The target is a RING-type domain-containing protein from Solanaceae, and the binder is a 74-residue minibinder.

Target sequence: MDFNFQLLTTVTTTATTIFIICGIKLRWFRPENRLPPPFTVDNDYNGDSFCAVCLNDVIGGENCRKLPKCGHVFHEECVDTWLQCNWTCPLCRRQVTNDLPKRQD
Starting binder, the first baseline: NNSPEFEGLTKEELIEKLIFLIQFREERINNIIKVITLTGGESPKAIKKIDMLKMMIKTSEEMIEEVIEKIKQQ

The two are predicted to dock like this:
Amino acid sequence: MDFNFQLLTTVTTTATTIFIICGIKLRWFRPENRLPPPFTVDNDYNGDSFCAVCLNDVIGGENCRKLPKCGHVFHEECVDTWLQCNWTCPLCRRQVTNDLPKRQD
Amino acid sequence: NNSPEFEGLTKEELIEKLIFLIQFREERINNIIKVITLTGGESPKAIKKIDMLKMMIKTSEEMIEEVIEKIKQQ
Repeated sequence: MDFNFQLLTTVTTTATTIFIICGIKLRWFRPENRLPPPFTVDNDYNGDSFCAVCLNDVIGGENCRKLPKCGHVFHEECVDTWLQCNWTCPLCRRQVTNDLPKRQD
Repeated sequence: NNSPEFEGLTKEELIEKLIFLIQFREERINNIIKVITLTGGESPKAIKKIDMLKMMIKTSEEMIEEVIEKIKQQ
């Protein structure tokens, strides 16, 4: 086995995480597109909300998702990693949409 | 019975899901440690963060058990 195989193994370790998400995403019909679009937090926001995934405060200018059934709010990128593989809230496991699968749009 | 999100997955896909869920749970556990280490863990906001992390750990553990049962059924 040559250097290309070793490099491929190293790249596939990092890409395996991405590939696992992409492989499960093929089974999921792009659940992010079935949710309300993300919203940008107002620049003057000074509430005490935080993303339960990363635990960082929600800061003005950041993009977030509010899941429609349970109302939990997360940073867009934080929850979208979960949603590529799952169609439930990572906090409470409530379904993220009213009825999966829906054929709208 | 089992969660519908795991129905129809192949054994390989179930193993991929299991790896993802284990990593997700591990990250939440590390985040509890961070909240305690960085803040002392006693403020109302820190307690709320820890409680949400515990909920996410419990959710992922339930899903891990269900995925393992599905793999055994293969």

Both the structures and the effects described here are computed, not measured: each effect comes from comparing how a structure prediction model scored the interfaces.

The first candidate carried E5Q+R28D. In the baseline, E5 sits in the binder's N-terminal loop, where it packed on the target's W87 and formed a salt bridge with the target's R93. R28, on helix 1, made only slight contact with the target's V53. The pair is predicted to be severely damaging, and the baseline stayed as it was. The model could not place this variant with confidence, so there are no new contacts to read. One likely factor is charge: glutamine is close to glutamate in size but cannot form a salt bridge with R93. R28D reversed a charge at the same time, so the blame can't be assigned.

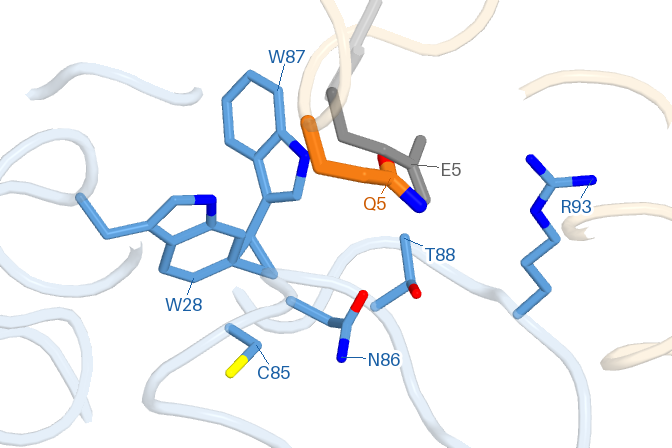
E5Q laid onto the earlier design's pose, with the old side chain in gray, the new one in orange and target residues including W87 and R93 in blue. Here and below, any dashes link polar atoms that lie close in one sampled model; the description keeps to bonds found in a majority of the models.

Next came F24Y+E66W. F24 is on helix 1 and packed on the target's W82; E66 is on helix 2 and formed a salt bridge with R93. Computed binding goes down sharply, so neither mutation was kept. Again the predicted pose was too uncertain to show what replaced those contacts. E66W removed a negative charge facing an arginine, while F24Y added a polar hydroxyl to a ring that had been packing on a tryptophan. Either could have hurt, and the candidate doesn't separate them.

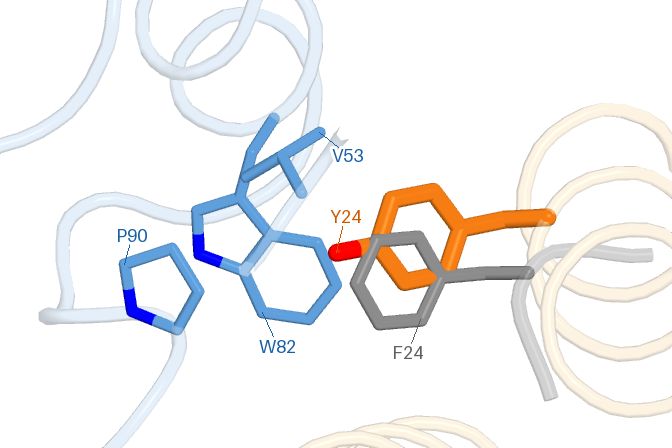
Close-up of F24Y, with the target's V53, W82 and P90.

The third candidate combined M52W+E66Q. M52, on helix 2, packed on the target's F50, A52 and L91, and E66 again held its salt bridge with R93. The combination is predicted to be harmful, and the baseline did not change. W52 kept all three of its neighbors, and Q66 still reached R93, but through a hydrogen bond. Elsewhere, E5 lost its packing on W87 and F20 lost its packing on C85. Giving up the charge pairing at 66 may be part of the cost, though the bulkier tryptophan could be as well.

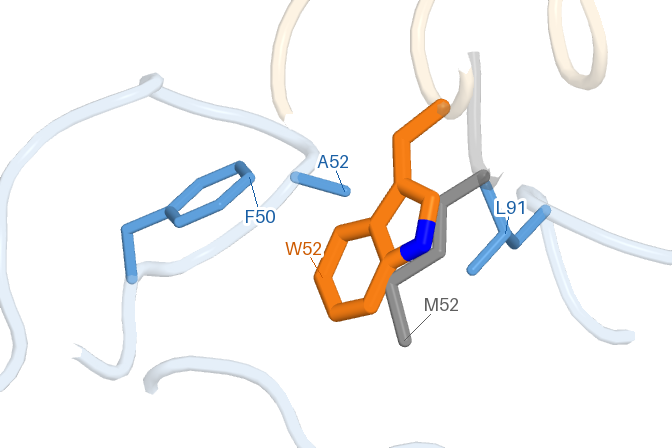
Close-up of M52W beside the target's F50, A52 and L91.

Then E7Q+F20L was tried. E7, in the N-terminal loop, had no steady contact with the target, whereas F20, on helix 1, packed on the target's W82 and C85. Computed binding goes down, and the design carried forward was still the original. Q7 remained without a steady contact, and L20 lost both of the contacts F20 had made. The probable reason is that leucine is smaller than phenylalanine and has no aromatic ring to set against W82.

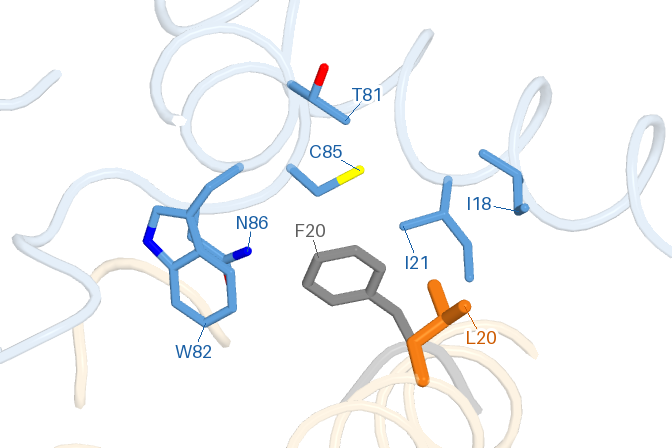
Close-up of F20L, with target residues including W82 and C85.

The following candidate was E16D+R28F, both on helix 1. E16 had no steady contact in the baseline, and R28 only grazed V53. The pair is predicted to be damaging and was dropped. Yet D16 gained a salt bridge with the target's K25, which on its own looks favorable. F28 made no steady contact, so its exposed hydrophobic ring may have brought no benefit. The contacts do not really explain the loss, and they show that one new salt bridge doesn't guarantee a better design.

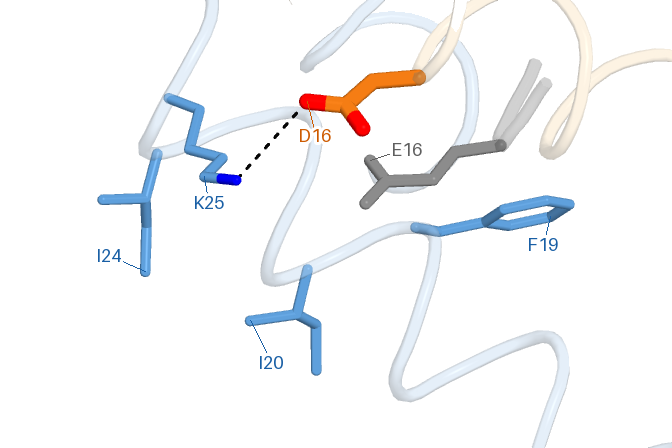
Close-up of E16D, with target residues including I24 and K25.

S3E+K49I came next. S3, near the start of the loop, touched nothing steadily. K49, on helix 2, packed on F50 and L55 and used its side chain to hydrogen-bond to the backbone of L55. This candidate is predicted to be harmful, leaving the baseline in place. The binder's pose shifted, and I49 packed only on F50. Isoleucine cannot make the hydrogen bond that lysine made, which is a plausible part of the cost. Contacts from E5, F20 and K48 were lost too, while M63 gained packing on N86.

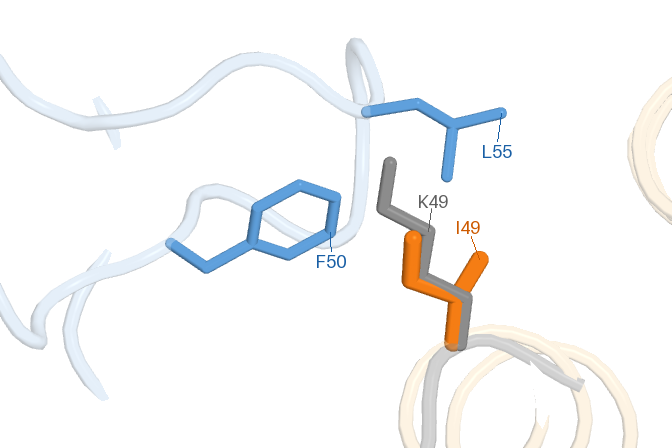
Close-up of K49I beside the target's F50 and L55, with the old binder laid onto the new pose.

With L21T+N31W, two more helix 1 positions changed. L21 packed on W82, and N31 packed on L55. The model expects a large loss, and both mutations were discarded. It offered no pose reliable enough to describe. Threonine is smaller and more polar than leucine, so weaker packing on W82 is a reasonable suspicion, but the big N31W change arrived with it and may matter just as much.

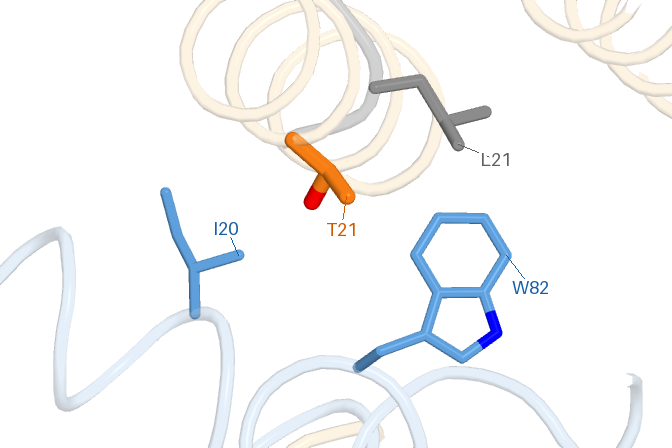
L21T laid onto the earlier design's pose, with the target's I20 and W82.

Another candidate paired L9Q+K48W. L9, in the loop, had no steady contact in the baseline; K48, on helix 2, packed on F50. Computed binding goes down, so the baseline held. W48 still packed on F50, meaning the added aromatic surface bought no new partner. Meanwhile E5 lost W87 and K49 lost its hydrogen bond to the backbone of L55, although M63 gained packing on N86. Those losses may account for the result, but which mutation caused them is unclear.

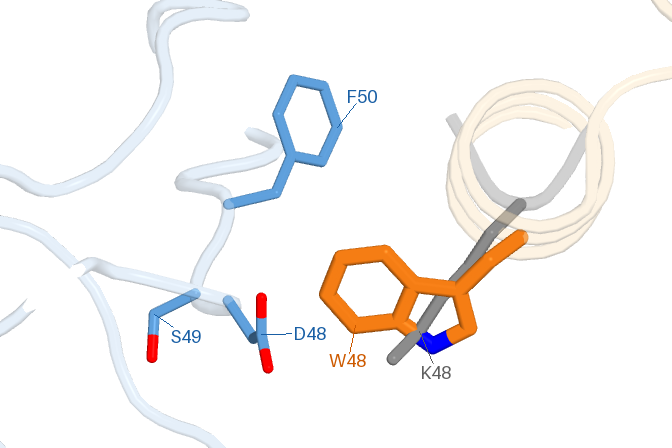
Close-up of K48W beside the target's D48, S49 and F50.

M55Q+K58E changed two helix 2 positions. M55 packed on L91, while K58 had no steady target contact. The pair is predicted to be tolerated, with computed binding about level, and the baseline was kept. Q55 still packed on L91 and added a side-chain hydrogen bond to that residue's backbone. E58 stayed out of steady contact, and F20 lost its packing on C85. Gain and loss may roughly cancel, which suggests that position 55 does not depend on a hydrophobic side chain.

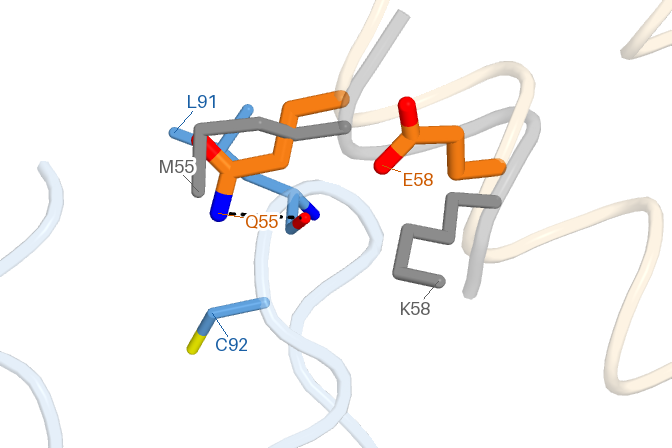
Close-up of M55Q and K58E, with the target's L91 and C92.

In G8Y+K17E, G8 was a loop residue without steady contact. K17, on helix 1, used its side chain to hydrogen-bond to N86 and to the backbone of C85. The candidate is predicted to be damaging and was not carried forward. E17 made only slight contact with C85 and N86, the pose shifted, and Y8 found no steady partner. L21's packing on W82 and K49's hydrogen bond to L55 also disappeared. Reversing the charge at 17 probably disrupted the local fit, though the added tyrosine may have contributed.

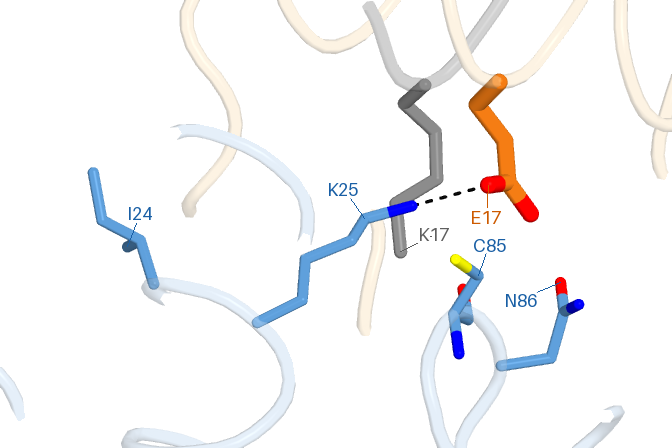
Close-up of K17E, with the target's I24, K25, C85 and N86.

E5R+F20L returned to two positions already tried. As before, E5 packed on W87 and paired with R93, and F20 packed on W82 and C85. This combination is predicted to be severely harmful, so the baseline stood. No trustworthy pose emerged. F20L had also been part of a less damaging pair, which makes E5R a likely source of the extra harm: it puts a positive charge where the binder had been facing the target's positive R93.

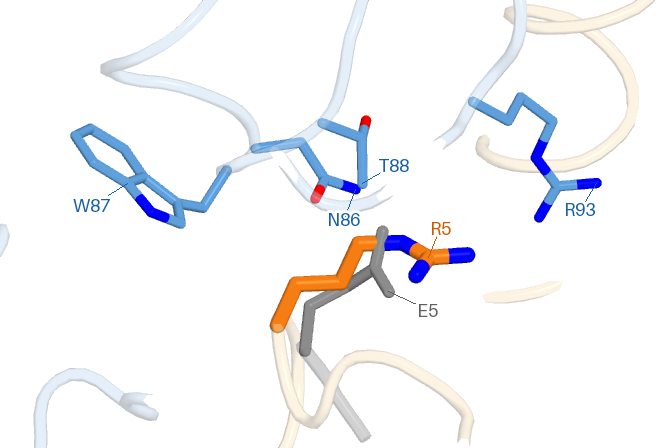
Close-up of E5R, with the target's N86, W87, T88 and R93.

E16L+F20K was another helix 1 pair. E16 had no steady contact, and F20 packed on W82 and C85. Computed binding goes down, and neither change was retained. K20 only skimmed C85, L16 gained nothing steady, and the pose shifted, with L21 losing W82. Replacing an aromatic ring with a charged chain next to a tryptophan is the simplest explanation, and it agrees with the poor showing of both F20L candidates.

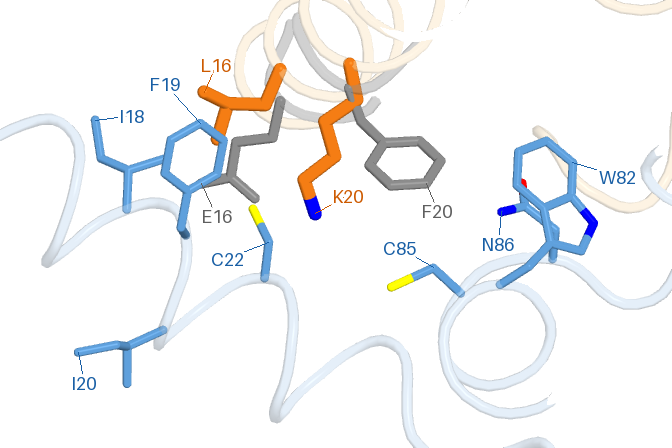
Close-up of E16L and F20K, with target residues including W82, C85 and N86.

K49I+M56I altered two contact residues on helix 2. K49 packed on F50 and L55 and hydrogen-bonded to the backbone of L55; M56 packed on A52, V53, P90 and L91. The pair is predicted to be badly damaging, so the original design remained the baseline. The variant's placement was too uncertain to interpret. K49I again removed a hydrogen-bonding group, and M56I swapped a long, flexible side chain for a shorter, branched one. The pair can't say how much each mattered.

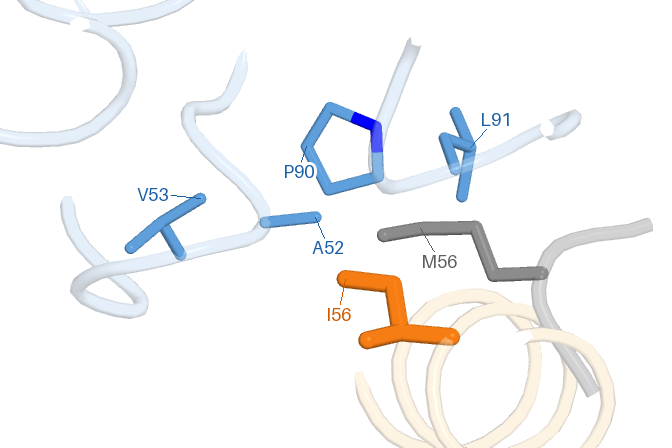
Close-up of M56I beside the target's A52, V53, P90 and L91.

F6N+T59V was tested next. F6, in the loop, only brushed R93. T59, on helix 2, hydrogen-bonded to the backbone of L91 and packed on R93. This candidate is predicted to be advantageous, so both mutations entered the baseline. V59 gave up the hydrogen bond but packed on P90 as well as R93, and N6 made no steady contact. M63 gained N86, while K17 lost its hydrogen bond there. A nonpolar side chain against proline is a plausible benefit, though F6N shares any credit.

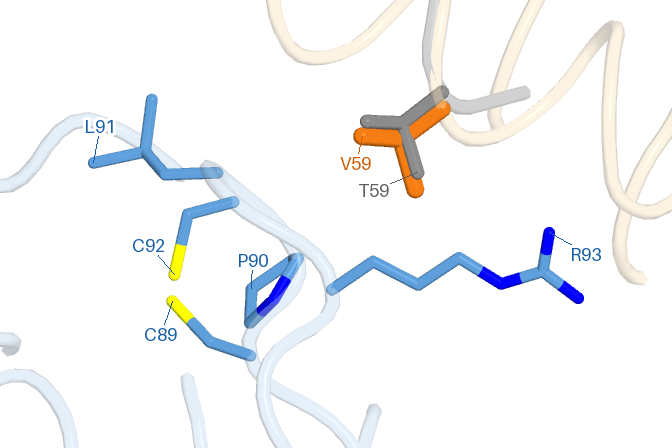
Close-up of T59V, with target residues including P90, L91 and R93.

On this new baseline, K17L+M55K was introduced. K17 now touched C85 and N86 only lightly, and M55 packed on L91. Computed binding goes down, and the F6N+T59V design was retained. L17 did pack on C85, while K55 made only slight contact with P90 and L91. The added hydrophobic contact at 17 therefore did not bring a net gain, and the contacts leave the reason open.

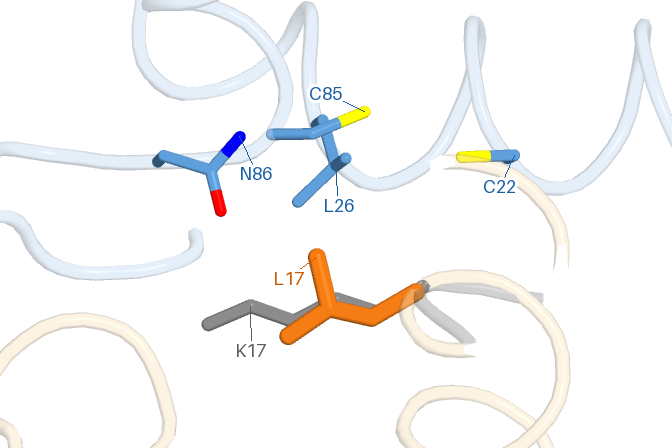
Close-up of K17L, with the target's C22, L26, C85 and N86.

F24M+R28Y followed on helix 1. F24 packed on W82, and in this baseline R28's side chain hydrogen-bonded to the backbone of V53. The pair is predicted to be strongly damaging, and the baseline was unchanged. No dependable pose was available. Loss of the aromatic ring at 24 is one candidate cause and loss of the arginine's hydrogen bond another; nothing here isolates them.

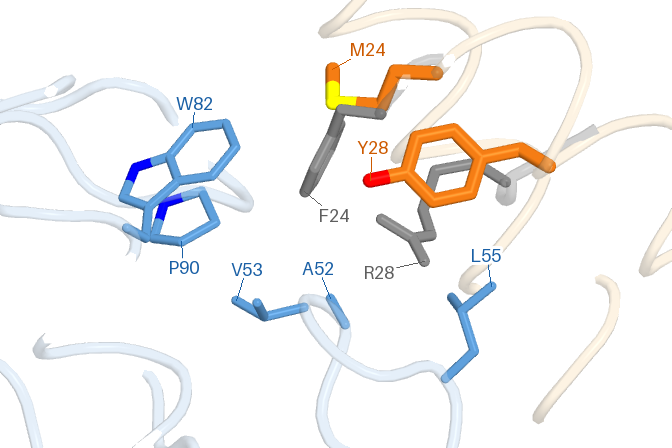
Close-up of F24M and R28Y, with target residues including V53, L55 and W82.

Then came K48E+M55K, both on helix 2. K48 packed on F50 and M55 packed on L91. The combination is predicted to be helpful, and both mutations joined F6N and T59V in the baseline. E48 kept its packing on F50, K55 touched L91 only lightly, and K49 gained packing on L55. That gain may help, but the contacts do not fully explain the improvement. They do suggest that a strong contact from residue 55 is not essential.

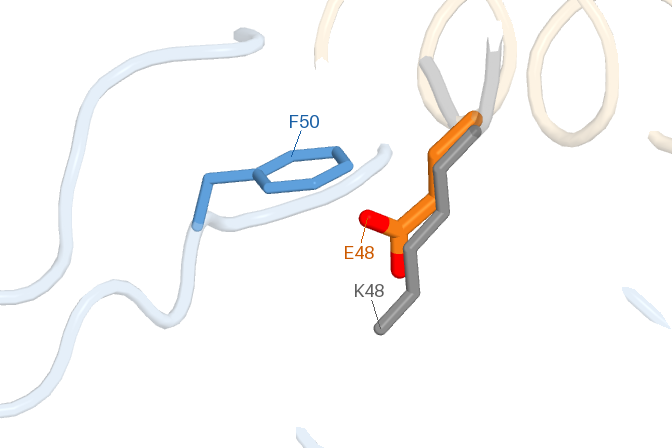
Close-up of K48E beside the target's F50.

The last candidate was E13Q+E66D. E13, on helix 1, packed on the target's W28 and formed a salt bridge with its R103; E66, on helix 2, paired with R93. Computed binding goes up, and both mutations were accepted. Q13 kept W28 but lost the salt bridge, while D66 preserved the one with R93. The backbones of E5 and E7 gained hydrogen bonds to R103, which may compensate for the lost charge pairing at 13.

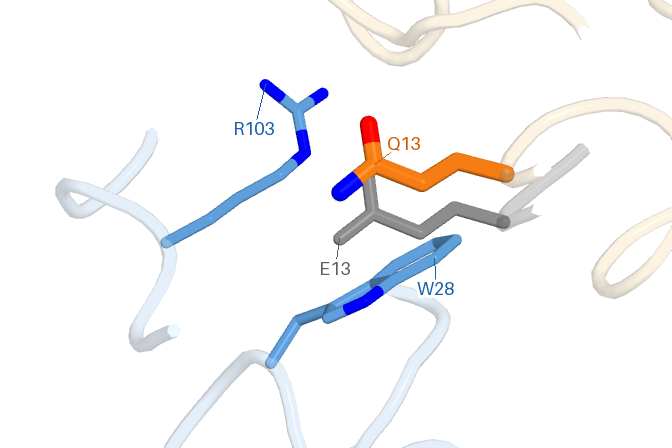
Close-up of E13Q, with the target's W28 and R103.

That makes this last candidate the best design overall, carrying F6N, E13Q, K48E, M55K, T59V and E66D. It is predicted to be far better than the starting binder.

Final binder: NNSPENEGLTKEQLIEKLIFLIQFREERINNIIKVITLTGGESPKAIEKIDMLKKMIKVSEEMIEDVIEKIKQQ

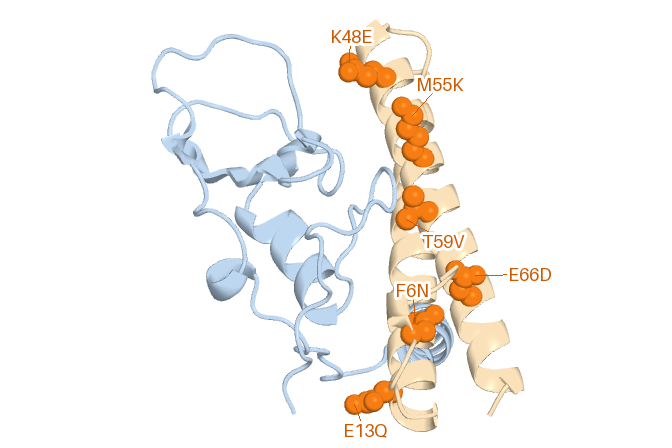
The whole final complex, with the target in pale blue, the binder in pale orange and the side chains that differ from the start as orange spheres.

What does this target want from a binder? Along helix 1, the predictions favor a hydrophobic face against W82, built from F20, L21 and F24. Position 20 has the clearest support: leucine and lysine both appeared only in losing pairs, and in the poses that could be read, both lost the packing on W82. F24 and L21 look similar, but their evidence comes from double mutants without reliable poses.

Around R93, the predictions favor negative charge. Aspartate at 66 kept the salt bridge in a winning pair, while glutamine and tryptophan there were in losing ones. E5 also seems best left acidic, since both glutamine and arginine coincided with large losses.

On helix 2, M52 and M56 cover the patch formed by F50, A52, V53, P90 and L91, and the substitutions tried there, tryptophan at 52 and isoleucine at 56, came in losing pairs. K49 appears to need a side chain that can both pack and hydrogen-bond near L55; isoleucine lost in both of its pairs. Valine at 59 suits the surface of P90 and R93, with the caution that it arrived alongside F6N.

Other positions are more forgiving or less clear. Residue 55 accepted glutamine and, in one of two pairs, lysine. At 48, glutamate was in a winning pair and tryptophan in a losing one, though both packed on F50. K17 is best left alone for now, because neither glutamate nor leucine helped.

The main things to avoid are positive charge facing R93, loss of the aromatic ring at 20, and bulk added in the hope of contact. A new contact, even a salt bridge, is not enough if the rest of the interface suffers.